The target is a DUF6314 domain-containing protein from Francisella, possibly one domain of a longer chain. The structures and the binding outcomes alike are computed estimates, and none has been measured.

Target sequence: MDLFSRLLTINSFEFKSSSGEKSQTGWSGSGKGKVITTREYDTIYFKEEGVFKLDGTSKQNKISNEYVWQQISPSKISLSHARFGYNNLVKLFDLKQIDETTWQSIQPHICIDDLYIAKLKVLDNCVELIWEITGPKKDEVIRYKYSSKELNT

The binder is an 89-residue minibinder.

Starting design: GVRLLSKSDNEAKVLYRMPNGDFLLIDLSYSEDDRQYYVDLTEIDENETSPGYTITLEGETKEEIFEELEEFFEDYGLDEVDEVISSLR

A model of the two together, with the target as the first chain:
């Protein structure tokens, strides 16, 4: 199953974030919203818009993000964020395919004090993605589900 | 810590250092089309490599948007909101 082709079909996201006791400002909560994909050759622009609800509150806040996926080889894809514009992408991970459905980050030691790990699973109509951030002041897990389904707003 | 990056009558940017050492880029703007203020809050780590997102707050007046910011700081366990607002005002 081709991750690049599956990412192009994605139109929604949901996630749950969890912070351990060692996180000093970790924000546990849930988010959901829409994904707008745009393809340019071997690149996918991945715009996320939705809402986030912090655990223990009744209020939702509007959120947005912008990612860029770039096919490097049949078994390798890069993920970047576009917070500083498309001329100044910041790479987050390279992901390598490790079996038919599973992709895993290959650069977990980007920051001296913090370890960032990503694991991704390609399913028939969704992509599951787990971010793990571990460091002296961070202990965070974010679990995404990206889906190809009609959004109910 | 609070650092003013830019400011005009209806726009301001502040870099706020959270208790965990990461930064929150706080961007106040006014939309003529929407006739309201926005505050965009973007979490970045010290190296700007985290997979963050932007939270957007809205208010029809500056008083209203600053009340929203105070609630955000309280809900999210952040400090120094008075200094942030003073810099944005």

In the starting model, the binder's strand 5 ran alongside a target strand, with T54 and T56 making backbone hydrogen bonds to the target's S64 and K62. On helix 1, Y76 sat against W27, F52 and L54 of the target and hydrogen-bonded to N61, while E68 and E71 formed salt bridges with K59. M18 and L78 also covered W27. The loop from E48 to Y53 reached F84, R83, W131, N65 and I63, and D22 on strand 3 paired with K138.

The opening round combined D22E on strand 3 with I55V on strand 5, and predicted binding was essentially unchanged, so the starting design remained the incumbent. D22 had a salt bridge with the target's K138, whereas E22 made only slight contact with it. V55 stayed against N61, as I55 had. Both changes preserved the character of the side chain, negative in one case and hydrophobic in the other, which probably explains the small effect.

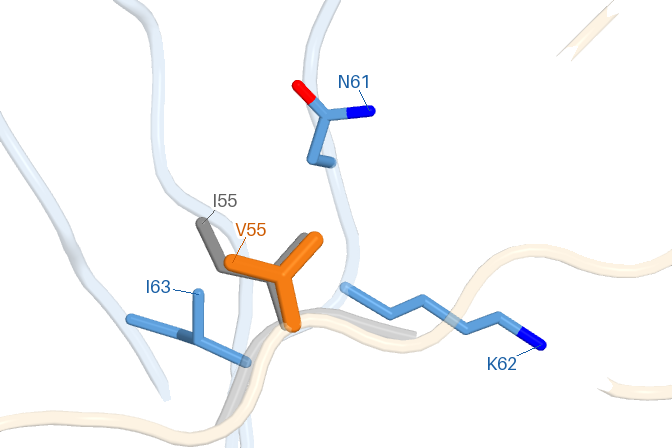
Close-up of I55V, with the old side chain in gray, the new one in orange and target residues N61, K62 and I63 in blue. Here and below, any dashes link polar atoms that lie close in one sampled model; the text counts only contacts that most of the models share.

Next came P19S and T49N in loops, E43R on strand 4, and I55V again. Together they were predicted to be tolerated, with no real gain, and the incumbent stood. R43 gained a salt bridge with the target's E140, a side-chain hydrogen bond to the backbone of T25 and contact with W27. N49 hydrogen-bonded to H109 and touched Y116, where T49 had made little contact. S19, however, lost most of P19's contact with T25, and Y76 lost its backbone hydrogen bond to W27. Those losses may have offset the new polar contacts.

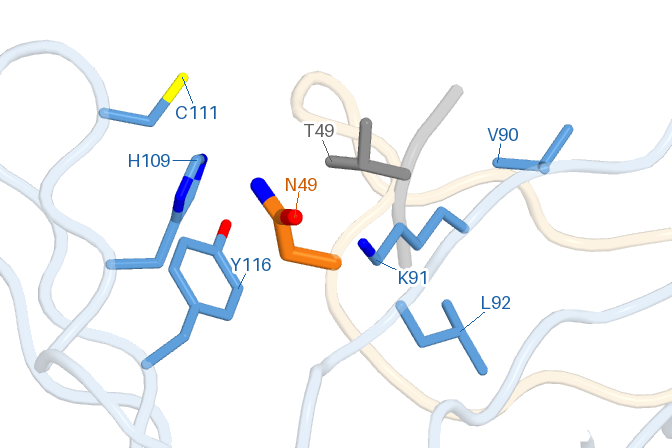
Close-up of T49N, with target residues V90, K91, L92, H109, C111 and Y116.

The following round tested S50N alone, in the loop facing the target's R83. It was predicted to be neutral, and the incumbent was kept. S50 met R83 through a backbone hydrogen bond, and N50 did the same. Since the backbone makes that contact, a somewhat larger polar side chain could plausibly be accommodated.

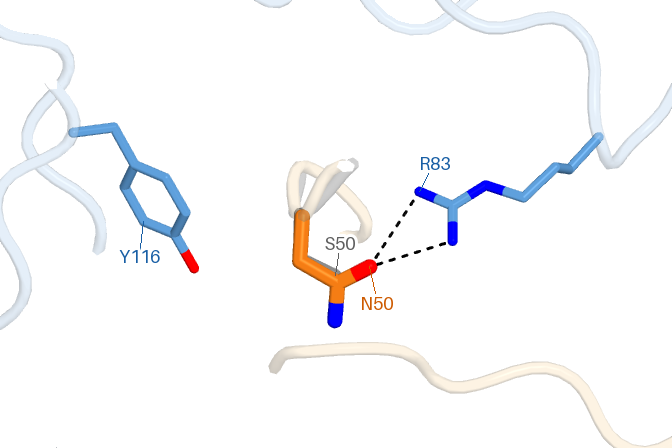
Close-up of S50N, with target residues R83 and Y116.

L57A, on strand 5, was also tried alone. It was predicted to be severely damaging, and the incumbent stayed in place. Direct contacts do not explain this, because both L57 and A57 only grazed the target's N61. Elsewhere, M18 lost W27 and N20 lost its hydrogen bond to T25, although L24 and I55 gained contact with W27. One inference is that the much smaller alanine weakened the binder's own hydrophobic packing.

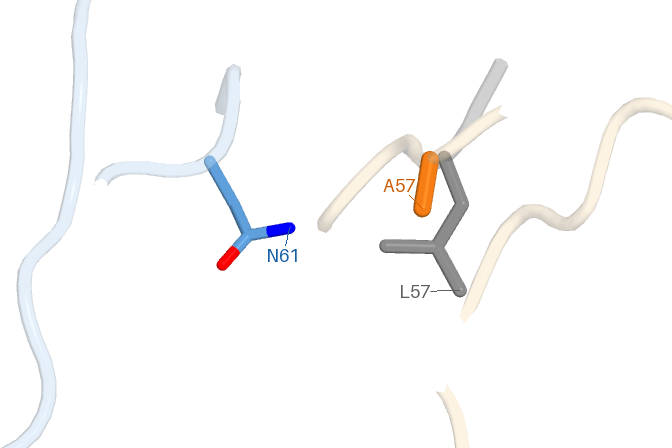
Close-up of L57A, with target residue N61.

D22F on strand 3 was then paired with D75N on helix 1. Predicted binding held level, so neither change was carried forward. D22's salt bridge with K138 gave way to contact between F22 and the target's I112 and K138. N75 still touched T57, as D75 had. Y76 lost its hydrogen bond to N61, while E43 picked up a salt bridge with K138. The new hydrophobic contact at I112 may have compensated for the lost charge pair.

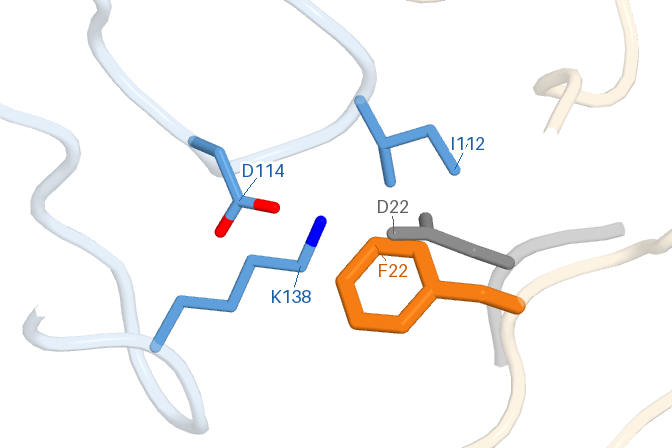
Close-up of D22F, with target residues I112, D114 and K138.

A four-part round followed: N20K and G52E in loops, T56Q on strand 5 and D75M on helix 1. It was predicted to diminish binding, and the incumbent was retained. K20 hydrogen-bonded to the backbone of the target's T25 but no longer touched Q24. E52 and Q56 kept the backbone hydrogen bonds of the residues they replaced, and M75 added K59 to the existing contact with T57. Away from the changed positions, D22 lost its salt bridge with K138, and Y76 lost its backbone bond to W27. Those losses may have contributed, but the round cannot say which change was responsible.

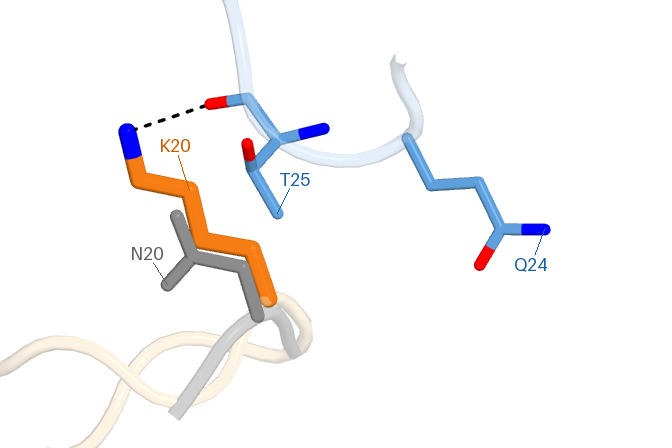
Close-up of N20K, with target residues Q24 and T25.

Another combined round brought D45N, E48N and Y53P in loops and I55T on strand 5. It was predicted to boost binding, and the design with all four became the incumbent. N45 settled on C111 and hydrogen-bonded to Y116, which D45 had hardly reached. N48 exchanged E48's contact with F84 for V90 and a backbone hydrogen bond to H81. P53 kept I63 but gave up F15 and N65, while T55 stayed on N61. Replacing two acids with neutral, polar asparagines may suit this stretch of the target, though the four contributions cannot be separated.

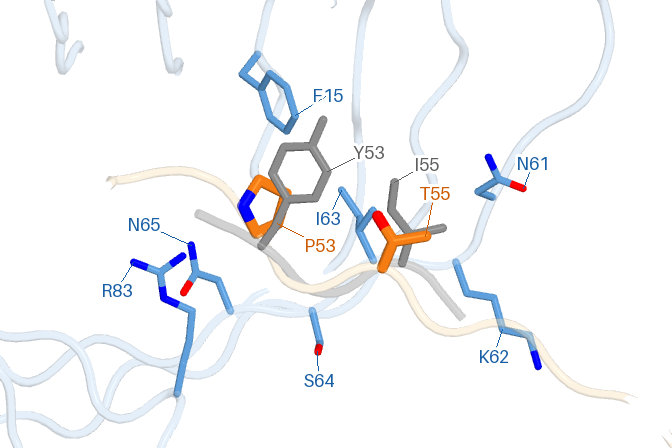
Close-up of Y53P and I55T, with target residues F15, N61, K62, I63, S64, N65 and R83.

S86N, on helix 2, was the next change. It was expected to make no appreciable difference, and the incumbent was unchanged. Neither S86 nor N86 had a steady contact with the target, so a swap between two small polar residues there had little to disturb.

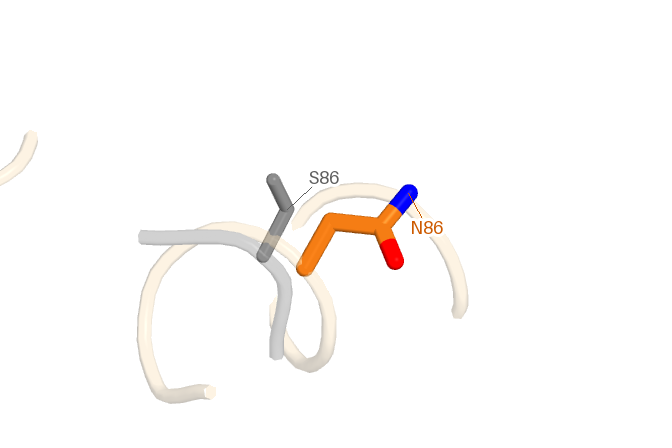
Close-up of S86N, with no target residue near enough to be drawn.

D22E returned in the following round, now with T42D on strand 4. The pair was predicted to be tolerated but not advantageous, so the incumbent held. E22 lost the salt bridge with K138 and remained near the like-charged D114 of the target. D42 left F84 and formed a salt bridge with R83. Meanwhile, N45 lost its hydrogen bond to Y116. The opposite charges of D42 and R83 may have made up for what was lost elsewhere.

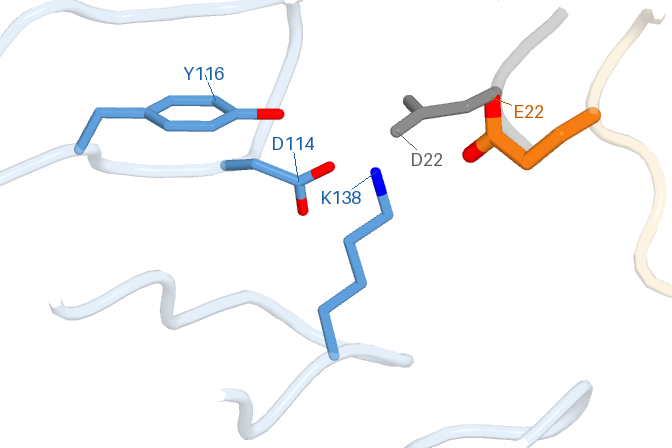
Close-up of D22E, with target residues D114, Y116 and K138.

L25H on strand 3 and N47E in the neighboring loop region were tested together. Predicted binding was stronger, and both were carried into a new incumbent. H25 remained against the target's F84, as L25 had been. E47 kept N47's hydrogen bond to H109 and its contact with C111, but no longer lay against H109. An aromatic histidine may suit F84, yet the round does not isolate it from N47E, and the contact list offers no clear gain.

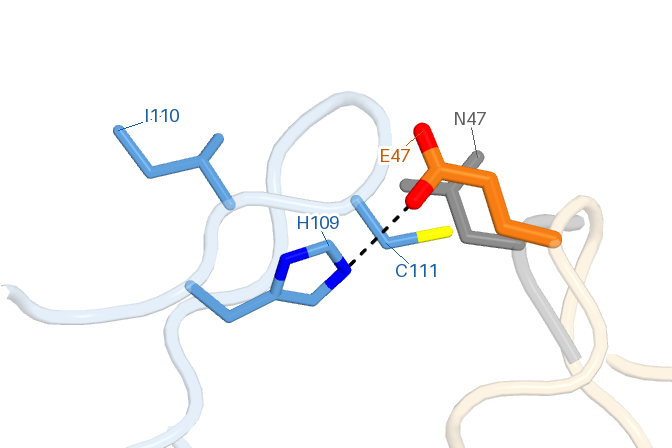
Close-up of N47E, with target residues H109, I110 and C111.

E43K, on strand 4, was made by itself. It was predicted to be advantageous, and it joined the incumbent. K43 stayed against W27, as E43 had. Around it, N20 gained a side-chain hydrogen bond to the backbone of Q24, and Y76 regained its backbone bond to W27 and its side-chain bond to N61. The reversal from negative to positive may suit the nearby acidic E140 of the target, although no salt bridge between them was modelled.

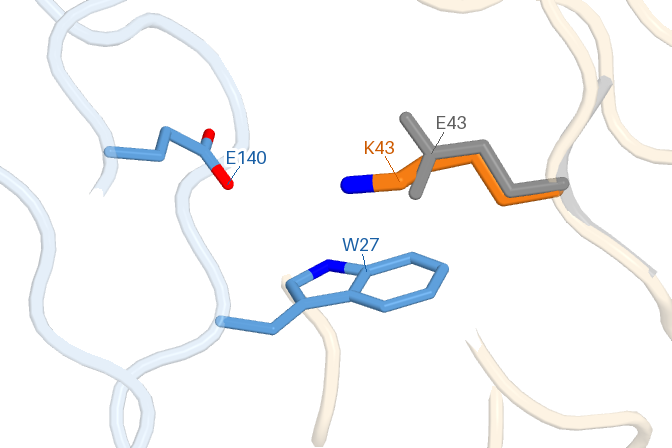
Close-up of E43K, with target residues W27 and E140.

M18W on strand 2 was combined with Y76M on helix 1. This was predicted to be severely damaging, and the incumbent was left as it was. W18 kept M18's contacts with T25 and W27. M76 still touched W27 and L54, but lost F52, the hydrogen bond to N61 and the backbone bond to W27. Methionine has neither tyrosine's aromatic ring nor its hydroxyl, which may account for part of the drop, though M18W could have contributed.

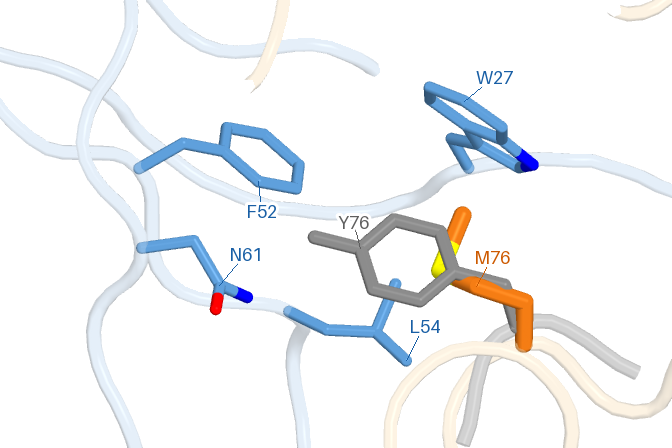
Close-up of Y76M, with target residues W27, F52, L54 and N61.

The next pair was E47M in the loop and E68K on helix 1. Predicted binding barely moved, and the incumbent remained. M47 kept contact with C111 but lost the hydrogen bond to H109. E68 had paired with the target's K59; K68, bearing the same charge as that lysine, had no steady contact. The interface apparently absorbed both losses, perhaps because E71 could still offer K59 a negative partner.

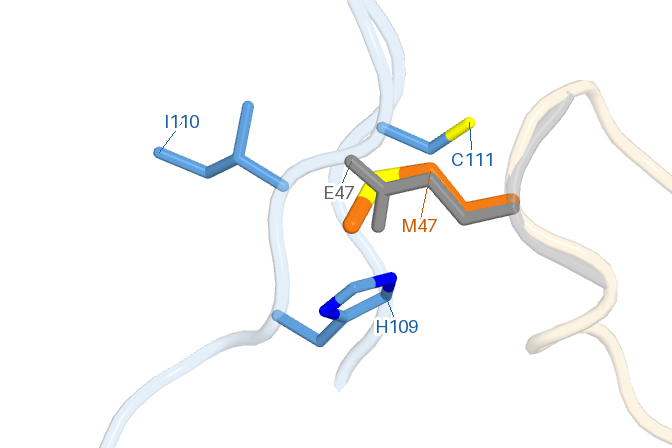
Close-up of E47M, with target residues H109, I110 and C111.

N48Y and L78F, both in loops, came next. Together they were expected to hurt binding, and the incumbent was kept. Y48 preserved the backbone hydrogen bond to H81 and the contact with F84, and added V90, but lost N48's side-chain bond to H81. F78 held T25 but let go of W27, and Y76 lost F52 and its backbone bond to W27. The bulkier aromatic side chains may have fitted less well, without showing which mattered more.

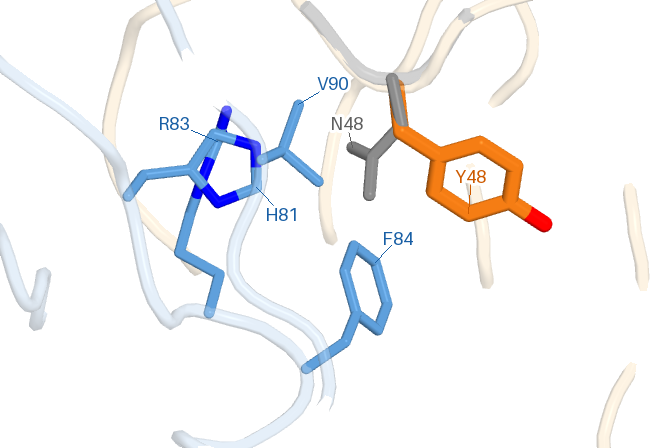
Close-up of N48Y, with target residues H81, R83, F84 and V90.

A further round joined K43R and I44F on strand 4, S50A in the loop and E71I on helix 1. Predicted binding was far weaker, and the incumbent survived. R43 formed a salt bridge with E140 but also sat near the like-charged K138. F44 stayed on F84, while A50 kept the backbone bond to R83 and lost Y116. I71 could not replace E71's salt bridge with K59, since isoleucine is uncharged. That loss may have contributed, but the four changes cannot be told apart.

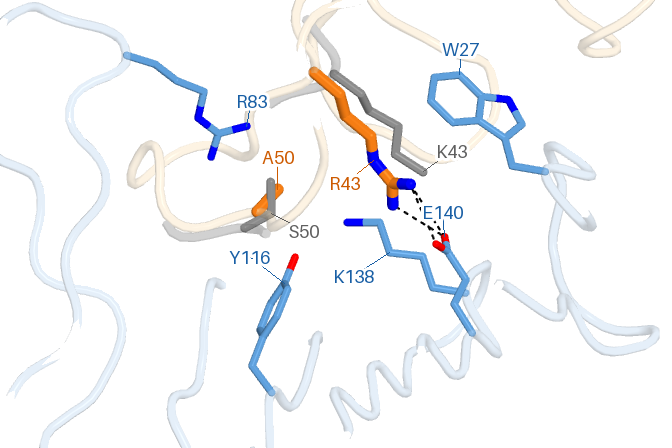
Close-up of K43R and S50A, with target residues W27, R83, Y116, K138 and E140.

E47P in the loop was then paired with a second trial of Y76M on helix 1. The combination was predicted to be severely damaging, so the incumbent did not change. P47 stayed on C111 but lost E47's hydrogen bond to H109. M76 again lost F52, N61 and the backbone bond to W27. The loss of tyrosine's aromatic and polar contacts is a reasonable partial explanation, though proline's effect on the loop cannot be excluded.

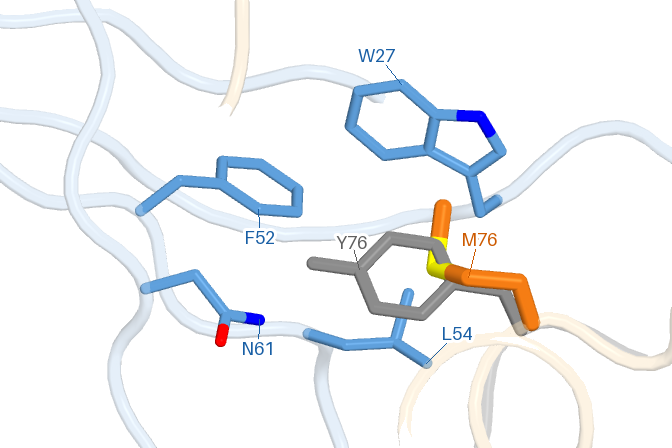
Close-up of Y76M, with target residues W27, F52, L54 and N61.

The best design overall was therefore the one completed by E43K. It carries L25H, E43K, D45N, N47E, E48N, Y53P and I55T, and its predicted binding is far stronger than that of the starting design.

Final design: GVRLLSKSDNEAKVLYRMPNGDFLHIDLSYSEDDRQYYVDLTKINEENTSPGPTTTLEGETKEEIFEELEEFFEDYGLDEVDEVISSLR

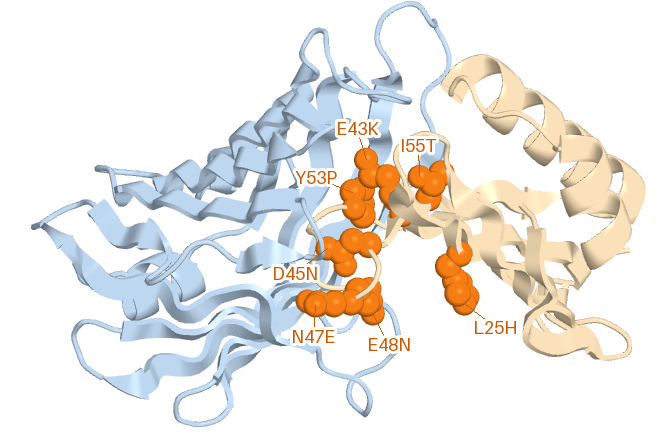
The whole final complex, with the target in pale blue, the binder in pale orange and the side chains that differ from the start as orange spheres.

For this target, the predictions favor an aromatic, hydrogen-bonding residue at binder position 76, where tyrosine meets W27, F52, L54 and N61. Methionine appeared there in two heavily weakened designs, each time with another change. They also favor a large hydrophobic residue at 57, even though it hardly touches the target. At 43, lysine beat glutamate in a clean comparison; arginine gave no gain in one combination and was part of a large loss in another.

Along strand 5, the backbone pairing of 54 and 56 with S64 and K62 is worth preserving, while 55 accepted valine and, in a successful combination, threonine. In the loop, asparagines at 45 and 48 belong to the favored design, with polar contacts to Y116 and H81; tyrosine at 48 was part of a weaker one. Position 47 tolerated methionine alongside E68K, so its hydrogen bond to H109 seems helpful at most. Position 22 accepted aspartate, glutamate or phenylalanine in the combinations tried, and 86 looks free to vary. Acids at 68 and 71 suit K59, but the one at 68 seems dispensable while 71 remains. The predictions advise most strongly against trimming L57, and more tentatively against giving up Y76 or crowding 48 and 78 with larger aromatics.